Redesigning a minibinder for a sulfotransferase family protein

Our target is a sulfotransferase family protein from Alphaproteobacteria.

Target sequence: MTRDAPSQALVHSLDEALEMLRDYSDDLEQAETPAEPLPSLLAQCESACAAIAGPQPLRTIHHFACTGGTLMAKSLFALPNTVVLSEIDPLSEITLSNSGKVPFAPTDLIFALRHSVRPVEEETIIATFLEGLAAAKAGLEKRGRRLILRDHAHSQFCREAVDFDARPTLREMVAERFDQRAVLTMRHPLDSFLSLRSNGWVHFAPATLEEYARRYLAFLERHEGVPVVLYEDFTVDPQAVLRRMCEHLDLKYAPLATDLIGAVRLSGDSGRKDAQIGPRPRREVPGEIEAQRTTSESYRALCARFDYAP

Starting binder: SIAEEMFGLDFDEIERNGPTDQDIINMQSATEAIMDLLKTAPDLSPELLQEFKDDLETKKRLVT

Folding the sequences together gives this model.
Amino acid sequence: MTRDAPSQALVHSLDEALEMLRDYSDDLEQAETPAEPLPSLLAQCESACAAIAGPQPLRTIHHFACTGGTLMAKSLFALPNTVVLSEIDPLSEITLSNSGKVPFAPTDLIFALRHSVRPVEEETIIATFLEGLAAAKAGLEKRGRRLILRDHAHSQFCREAVDFDARPTLREMVAERFDQRAVLTMRHPLDSFLSLRSNGWVHFAPATLEEYARRYLAFLERHEGVPVVLYEDFTVDPQAVLRRMCEHLDLKYAPLATDLIGAVRLSGDSGRKDAQIGPRPRREVPGEIEAQRTTSESYRALCARFDYAP
Amino acid sequence: SIAEEMFGLDFDEIERNGPTDQDIINMQSATEAIMDLLKTAPDLSPELLQEFKDDLETKKRLVT
């Protein structure tokens, strides 16, 4: 192959679009004389997009830390006309990346409210977020885009200093204002815990499989009723899982989207260009973690509830 | 072009330096948006259709 799969998919789509354009143009044999000057081409395009779009639900994807959410969010990004906003939590206490890769954001009103010398009430921060979210959603839909929020459950459930029961989740914040469609990703809790450890992201105490699983269960309890997709299923048949996510999210499925995943870059991505989607062997399990697999009550309960072998 | 503005593309930059991975994704999104409009919008102006044609032909040239 002298050309990668994303470029081949694009050439196919371009040929199809040109054929459709030709057919559409042939049907316009009679041009109407406008009664008034036509609006700008941009305004005409925006009007056409608005006329066919209709009101859109608020779409969210939720995942506990290291459960394959980045990979599955990349598949949603590869769908036509989507805009995926990654790692959204207006109540996050996480301020900057240690790597210095966080984009400069001098106009971040929510950041300023969170860090005001005089404390600002949580309800005011949430209200500001909801108004900004409504404005962003409306602006994107005007141009035919489909907004998707990727939750950041880690900032609520995986931080020692945060009482995760004492604040709302993103799902709860948006529930009264928006017609929501949501999906939740899961991964085997041993595999996700090992990944969290290997990345140095265990920010709760005690740093044990039991505490990880306890927090994972609490996250799942706050998201009861949200349709679940499994990372393990995605690695076996990504097209089938993407189709199911589209059904849950009321999105148009595009069969070529999985060919485009390798071209997508999101925050937190390793930058590997040619990673294939496929099952991966489990990381080596340290002896201290092996012992916890048999003694951790929350881990065993989580595995039993979702039919994972402990 | 309108597609460039709506989908974050700069065809002159892509011609000079080649498309990035993000450019390929944005080109695909722009192309799918055009196809959706052609399927469902009944009254696209001839001027807009010419803009779509120029956009599609340019993208095909840049990636082939």

Nobody has measured binding here; every structure and outcome is a computed prediction.

1. We begin by changing binder Glu32 to Arg, Leu56 to Tyr and Glu57 to Pro. Glu32 touches target Pro80 and pairs with Lys252, Leu56 rests on target Ala17 and Leu18, and Glu57 grazes that leucine. Relative to the start, our running best, this makes a far poorer predicted binder. No reliable placement emerges. Charge reversal, crowding and proline in a helix could each be responsible.

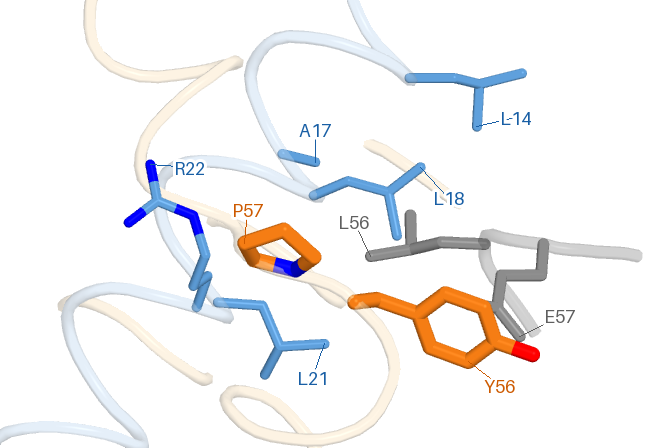
Leu56 to Tyr and Glu57 to Pro are overlaid on the earlier pose, old side chains gray and new ones orange, with target Ala17 and Leu18 in blue. Each close-up shows one of several predicted models, with close polar atoms joined by dashes; the description keeps to bonds found in a majority of the models.

2. Next come binder Leu44 to Glu, Glu47 to Val and Leu48 to Tyr. On the target, Leu44 contacts Tyr24, Glu47 skims Leu38 and Leu41, and Leu48 meets Gln44 and Cys45. The modelled interface becomes much weaker. Its geometry is unresolved, but a charge and a bulky ring may be poor substitutes for the two leucines.

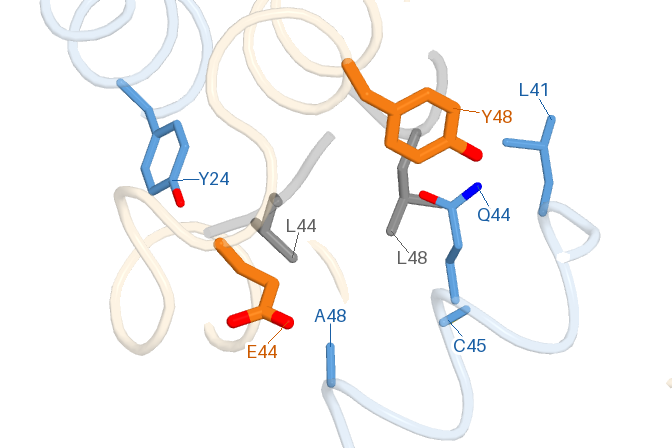
Leu48 to Tyr and Leu44 to Glu are overlaid on the earlier pose near target Tyr24, Gln44 and Cys45.

3. Now take binder Glu47 to Arg, Leu56 to Ala and Glu57 to Lys. Both glutamates are peripheral, while Leu56 lies against target Ala17 and Leu18. The combination is strongly unfavorable for predicted binding. The binder finds no convincing position, perhaps because alanine leaves a hydrophobic gap, though two charges also flip.

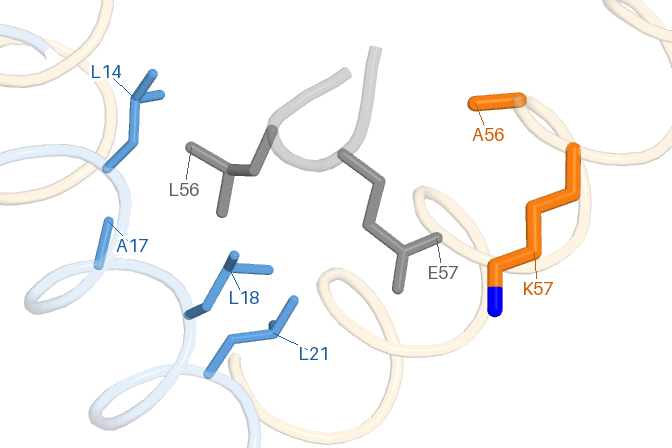
Leu56 to Ala and Glu57 to Lys are superimposed on the earlier pose beside target Ala17 and Leu18.

4. This design changes binder Asp36 to Ser and Pro42 to Leu. Asp36 forms a salt bridge with target Lys252, and the Pro42 backbone hydrogen-bonds to target Tyr24. Here the replacements sharply lower expected binding. With the docking uncertain, we can only suspect a lost charge pair or a looser loop.

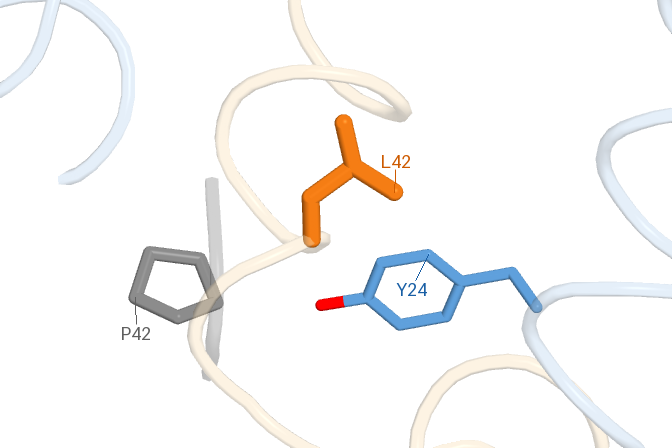
Pro42 to Leu is overlaid on the earlier pose beside target Tyr24.

5. Consider binder Leu37 to Asn and Leu38 to Trp. The first leucine touches target Ala48, Cys49 and Ile52, the second target Met20, Leu21 and Tyr24. In this variant, the predicted hold is far weaker. No dependable complex forms; asparagine may be too polar for its patch, or tryptophan too large.

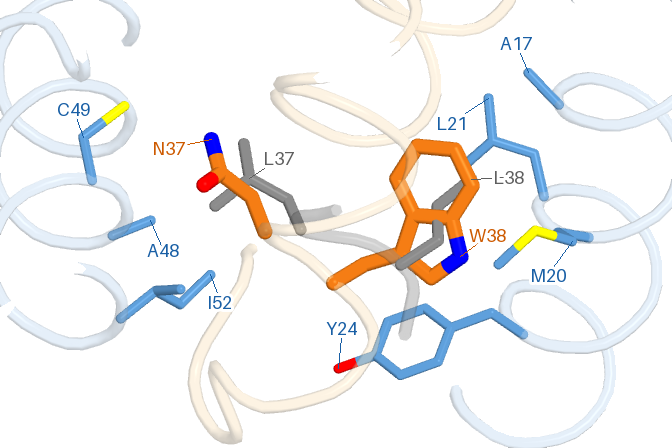
Leu37 to Asn and Leu38 to Trp appear with target Met20, Tyr24, Cys49 and Ile52.

6. We turn to binder Ser29 to Lys and Met35 to Val. Ser29 brushes target Leu79, Pro80 and Asn81, while Met35 covers target Glu16, Ala17 and Met20. Relative to the running best, still the start, the result is a poorer predicted binder. Lys29 hydrogen-bonds to the target's Phe77 backbone, but Val35 misses target Glu16, and binder Glu32 loses its salt bridge. Such losses probably outweigh the gains.

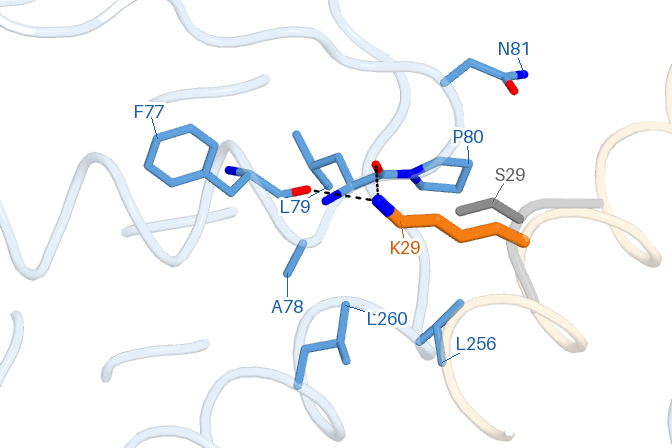
Ser29 to Lys is shown with target Phe77, Pro80 and Asn81.

7. Next are binder Ile2 to Leu, Thr40 to Asn and Pro46 to Ser. Ile2 touches target Leu41, Leu42 and Cys45, Thr40 touches target Ile52, and Pro46 has no regular partner. Under these replacements, the computed interface becomes stronger. Their contacts stay the same and do not explain the gain. We carry all three forward.

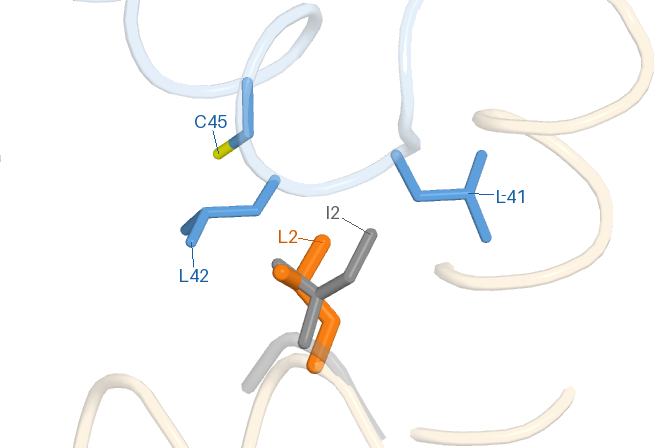
Ile2 to Leu appears with target Leu41, Leu42 and Cys45.

8. From there we try binder Leu2 to Trp and Asp21 to Met. Leu2 spans target Leu41, Leu42 and Cys45, and Asp21 meets target Leu260. The pair is unfavorable for predicted binding. Met21 shifts to target Pro6 and Ala263, while Trp2 keeps only Cys45, suggesting that the big ring fits this patch less well.

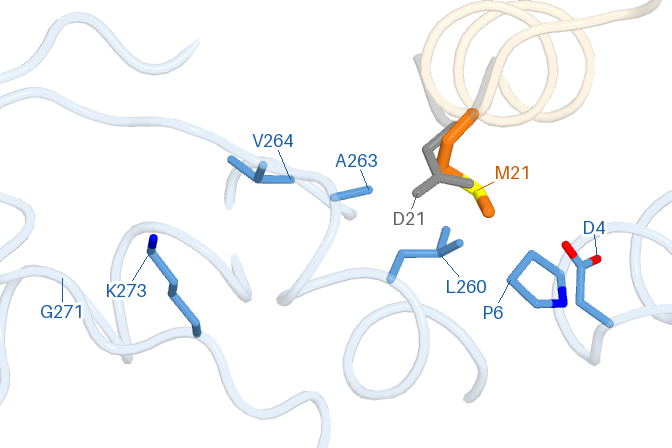
Asp21 to Met is shown with target Pro6, Leu260 and Ala263.

9. What about binder Leu2 to Arg and Lys60 to Tyr? Leu2 occupies that same hydrophobic patch, and Lys60 forms a salt bridge with target Asp15. Here modelled binding falls steeply. The binder cannot be placed reliably, plausibly because a charge enters a greasy site while a paired charge disappears.

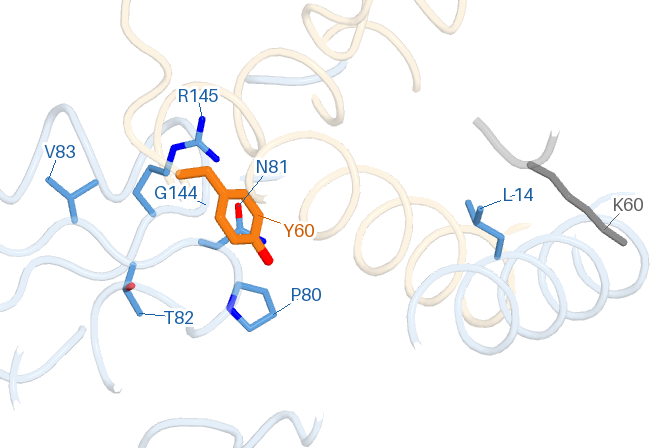
Lys60 to Tyr is overlaid on the earlier pose, with target Leu14, Pro80 and Asn81 drawn.

10. Now we change binder Arg16 to Lys and Ala33 to Phe. Arg16 has no lasting target contact, and Ala33 only grazes target Asn81. In this variant, the predicted hold is far stronger. Phe33 reaches target Cys45, Cys49, Arg143 and Gly144, while Lys16 stays unengaged. The ring probably fills space that alanine leaves empty, although neither replacement is tested alone. Both join the running best.

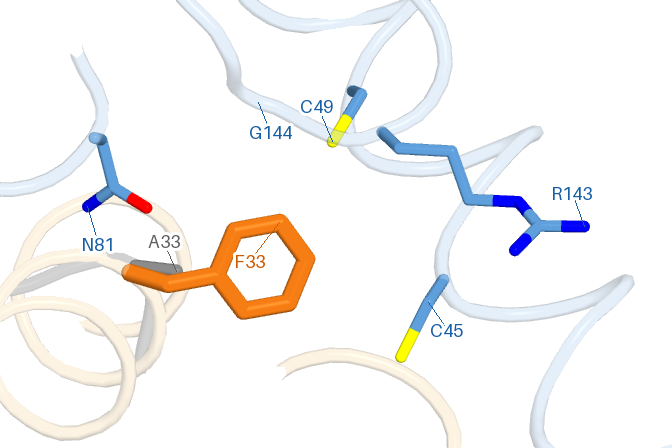
Ala33 to Phe appears with target Cys45, Cys49, Arg143 and Gly144.

11. Take binder Ile25 to Ser and Glu51 to Ile. Ile25 sits against target Ala78 and Leu260, and Glu51 against target Leu41. Relative to the running best, we get a much poorer predicted binder. Its position is unsettled. Small, polar serine may give up a hydrophobic anchor, but Ile51 could contribute too.

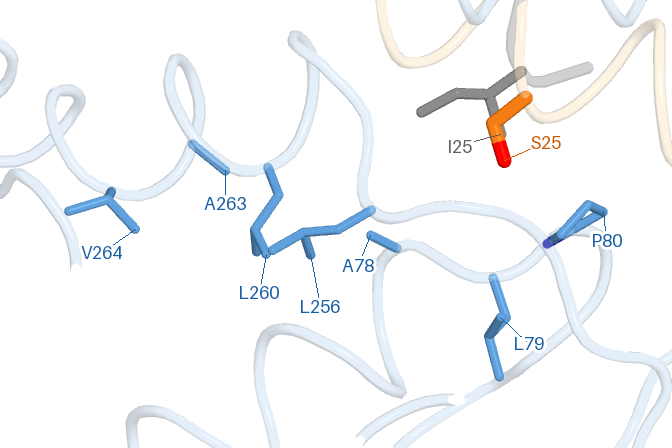
Ile25 to Ser is shown with target Ala78 and Leu260.

12. This design has binder Gln22 to Met and Glu47 to Ala. Gln22 skims target Ala263 and Val264, and Glu47 now leans on target Leu41. The modelled interface becomes neither clearly stronger nor weaker. Met22 finds target Phe77 as Ala47 largely lets go of Leu41, possibly an even trade. Neither is kept.

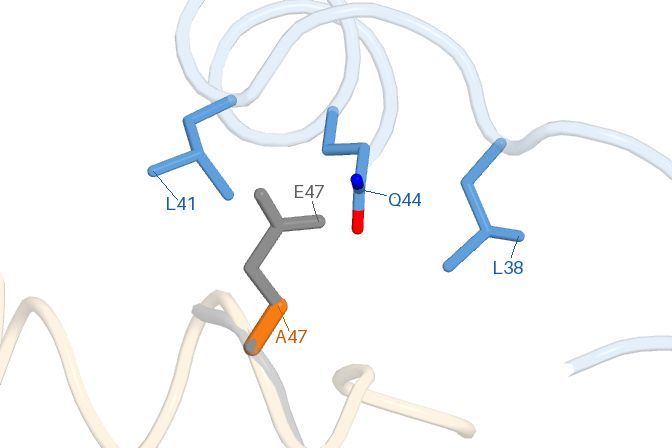
Glu47 to Ala appears with target Leu38, Leu41 and Gln44.

13. Next come binder Glu5 to Trp, Phe7 to Ser and Lys39 to Met. Phe7 rests on target Arg145, while Glu5 and Lys39 brush target Leu42 and Met20 respectively. The set is highly unfavorable for predicted binding. Trp5 covers target Leu42, Cys45, Glu46 and Arg143, and Met39 engages Met20, but Ser7 scarcely reaches Arg145. Binder Leu2 and Met6 also lose contacts, so tryptophan may be displacing its own neighbors.

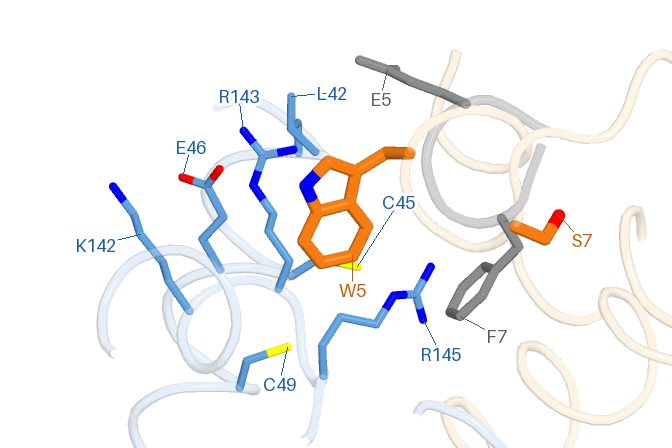
Glu5 to Trp and Phe7 to Ser are shown with target Leu42, Cys45 and Arg145.

14. We move to binder Lys39 to Glu, Gln50 to Glu and Lys59 to Met. The first two lightly touch target Met20 and Leu28 respectively, and Lys59 lies along target Leu14. Here computed binding stays about steady. Neither glutamate engages closely, and Met59 keeps Leu14, suggesting that this contact needs only a nonpolar stretch of side chain. The running best stands.

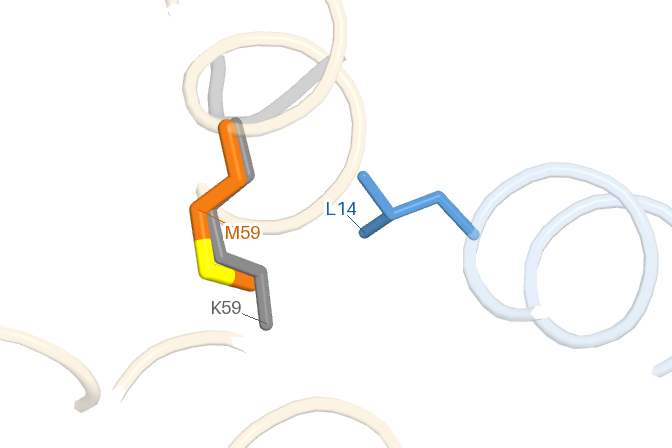
Lys59 to Met appears beside target Leu14.

15. Consider binder Phe7 to Trp, Met27 to Pro and Gln50 to Arg. On the target, Phe7 contacts Arg145, Met27 contacts Leu10, and Gln50 grazes Leu28. The predicted hold is much weaker. Trp7 hydrogen-bonds to target Asn81, Pro27 keeps Leu10, and Arg50 stays peripheral. Binder Asp21, Ile25 and Gln28 all lose contacts, which may mean that proline distorts their helix.

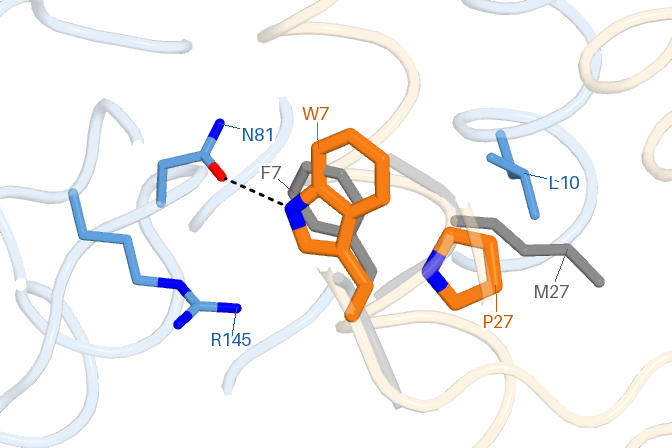
Phe7 to Trp and Met27 to Pro are shown with target Leu10, Asn81 and Arg145.

16. Now take binder Ser29 to Asp, Phe33 to Leu and Asn40 to Thr. On the target, Ser29 touches Pro80 and hydrogen-bonds to Asn81, Phe33 spans Cys45, Cys49, Arg143 and Gly144, and Asn40 meets Ile52. Relative to the running best, this is a roughly equivalent predicted binder. Leu33 retains only Cys49 and Thr40 keeps Ile52, while Asp29 holds Asn81 and adds a salt bridge to target Arg145, perhaps offsetting the lost ring. None is adopted.

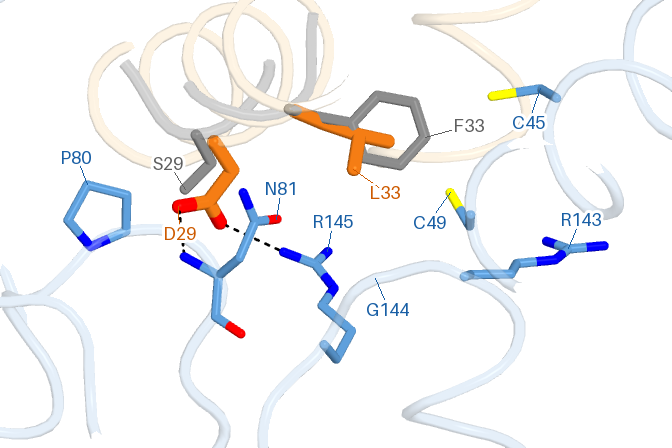
Phe33 to Leu and Ser29 to Asp appear with target Cys49, Asn81 and Arg145.

The overall best is design 10, predicted to bind far better than the start. It carries Ile2 to Leu, Arg16 to Lys, Ala33 to Phe, Thr40 to Asn and Pro46 to Ser.

Final binder: SLAEEMFGLDFDEIEKNGPTDQDIINMQSATEFIMDLLKNAPDLSSELLQEFKDDLETKKRLVT

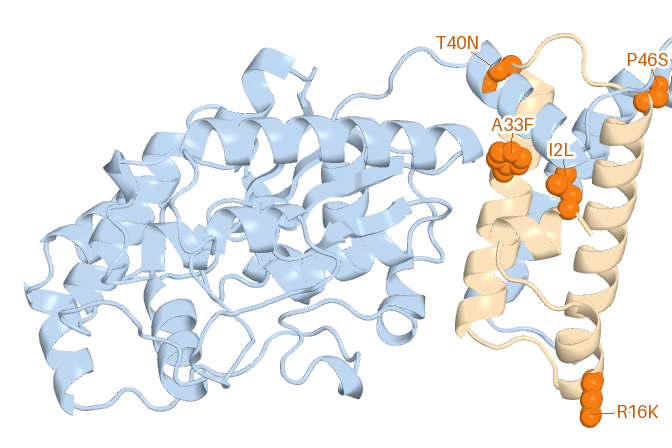
The whole final complex shows the target in pale blue and the binder in pale orange, with side chains that differ from the start as orange spheres.

So what does this target want? Replacements come in groups, so our lessons about single positions are inferences. The predictions favor hydrophobic coverage around target Cys45 and Cys49, with aliphatic residues at binder positions 2, 6, 37 and 48 and phenylalanine at 33. Leucine there does about as well when accompanied by Asp29 and Thr40. They also favor keeping binder Leu38, Met35 and Leu56 against the target helix bearing Ala17 and Met20, Ile25 against target Leu260, and Phe7 against target Arg145.

Around that core, the favored design pairs binder Glu32, Asp36 and Lys60 with target Lys252, Arg146 and Asp15 respectively. Binder positions 22, 39, 47, 50 and 59 tolerate some change. The predictions argue against new prolines within helices, polar or charged residues at hydrophobic anchors, and large rings where a smaller side chain already fits snugly.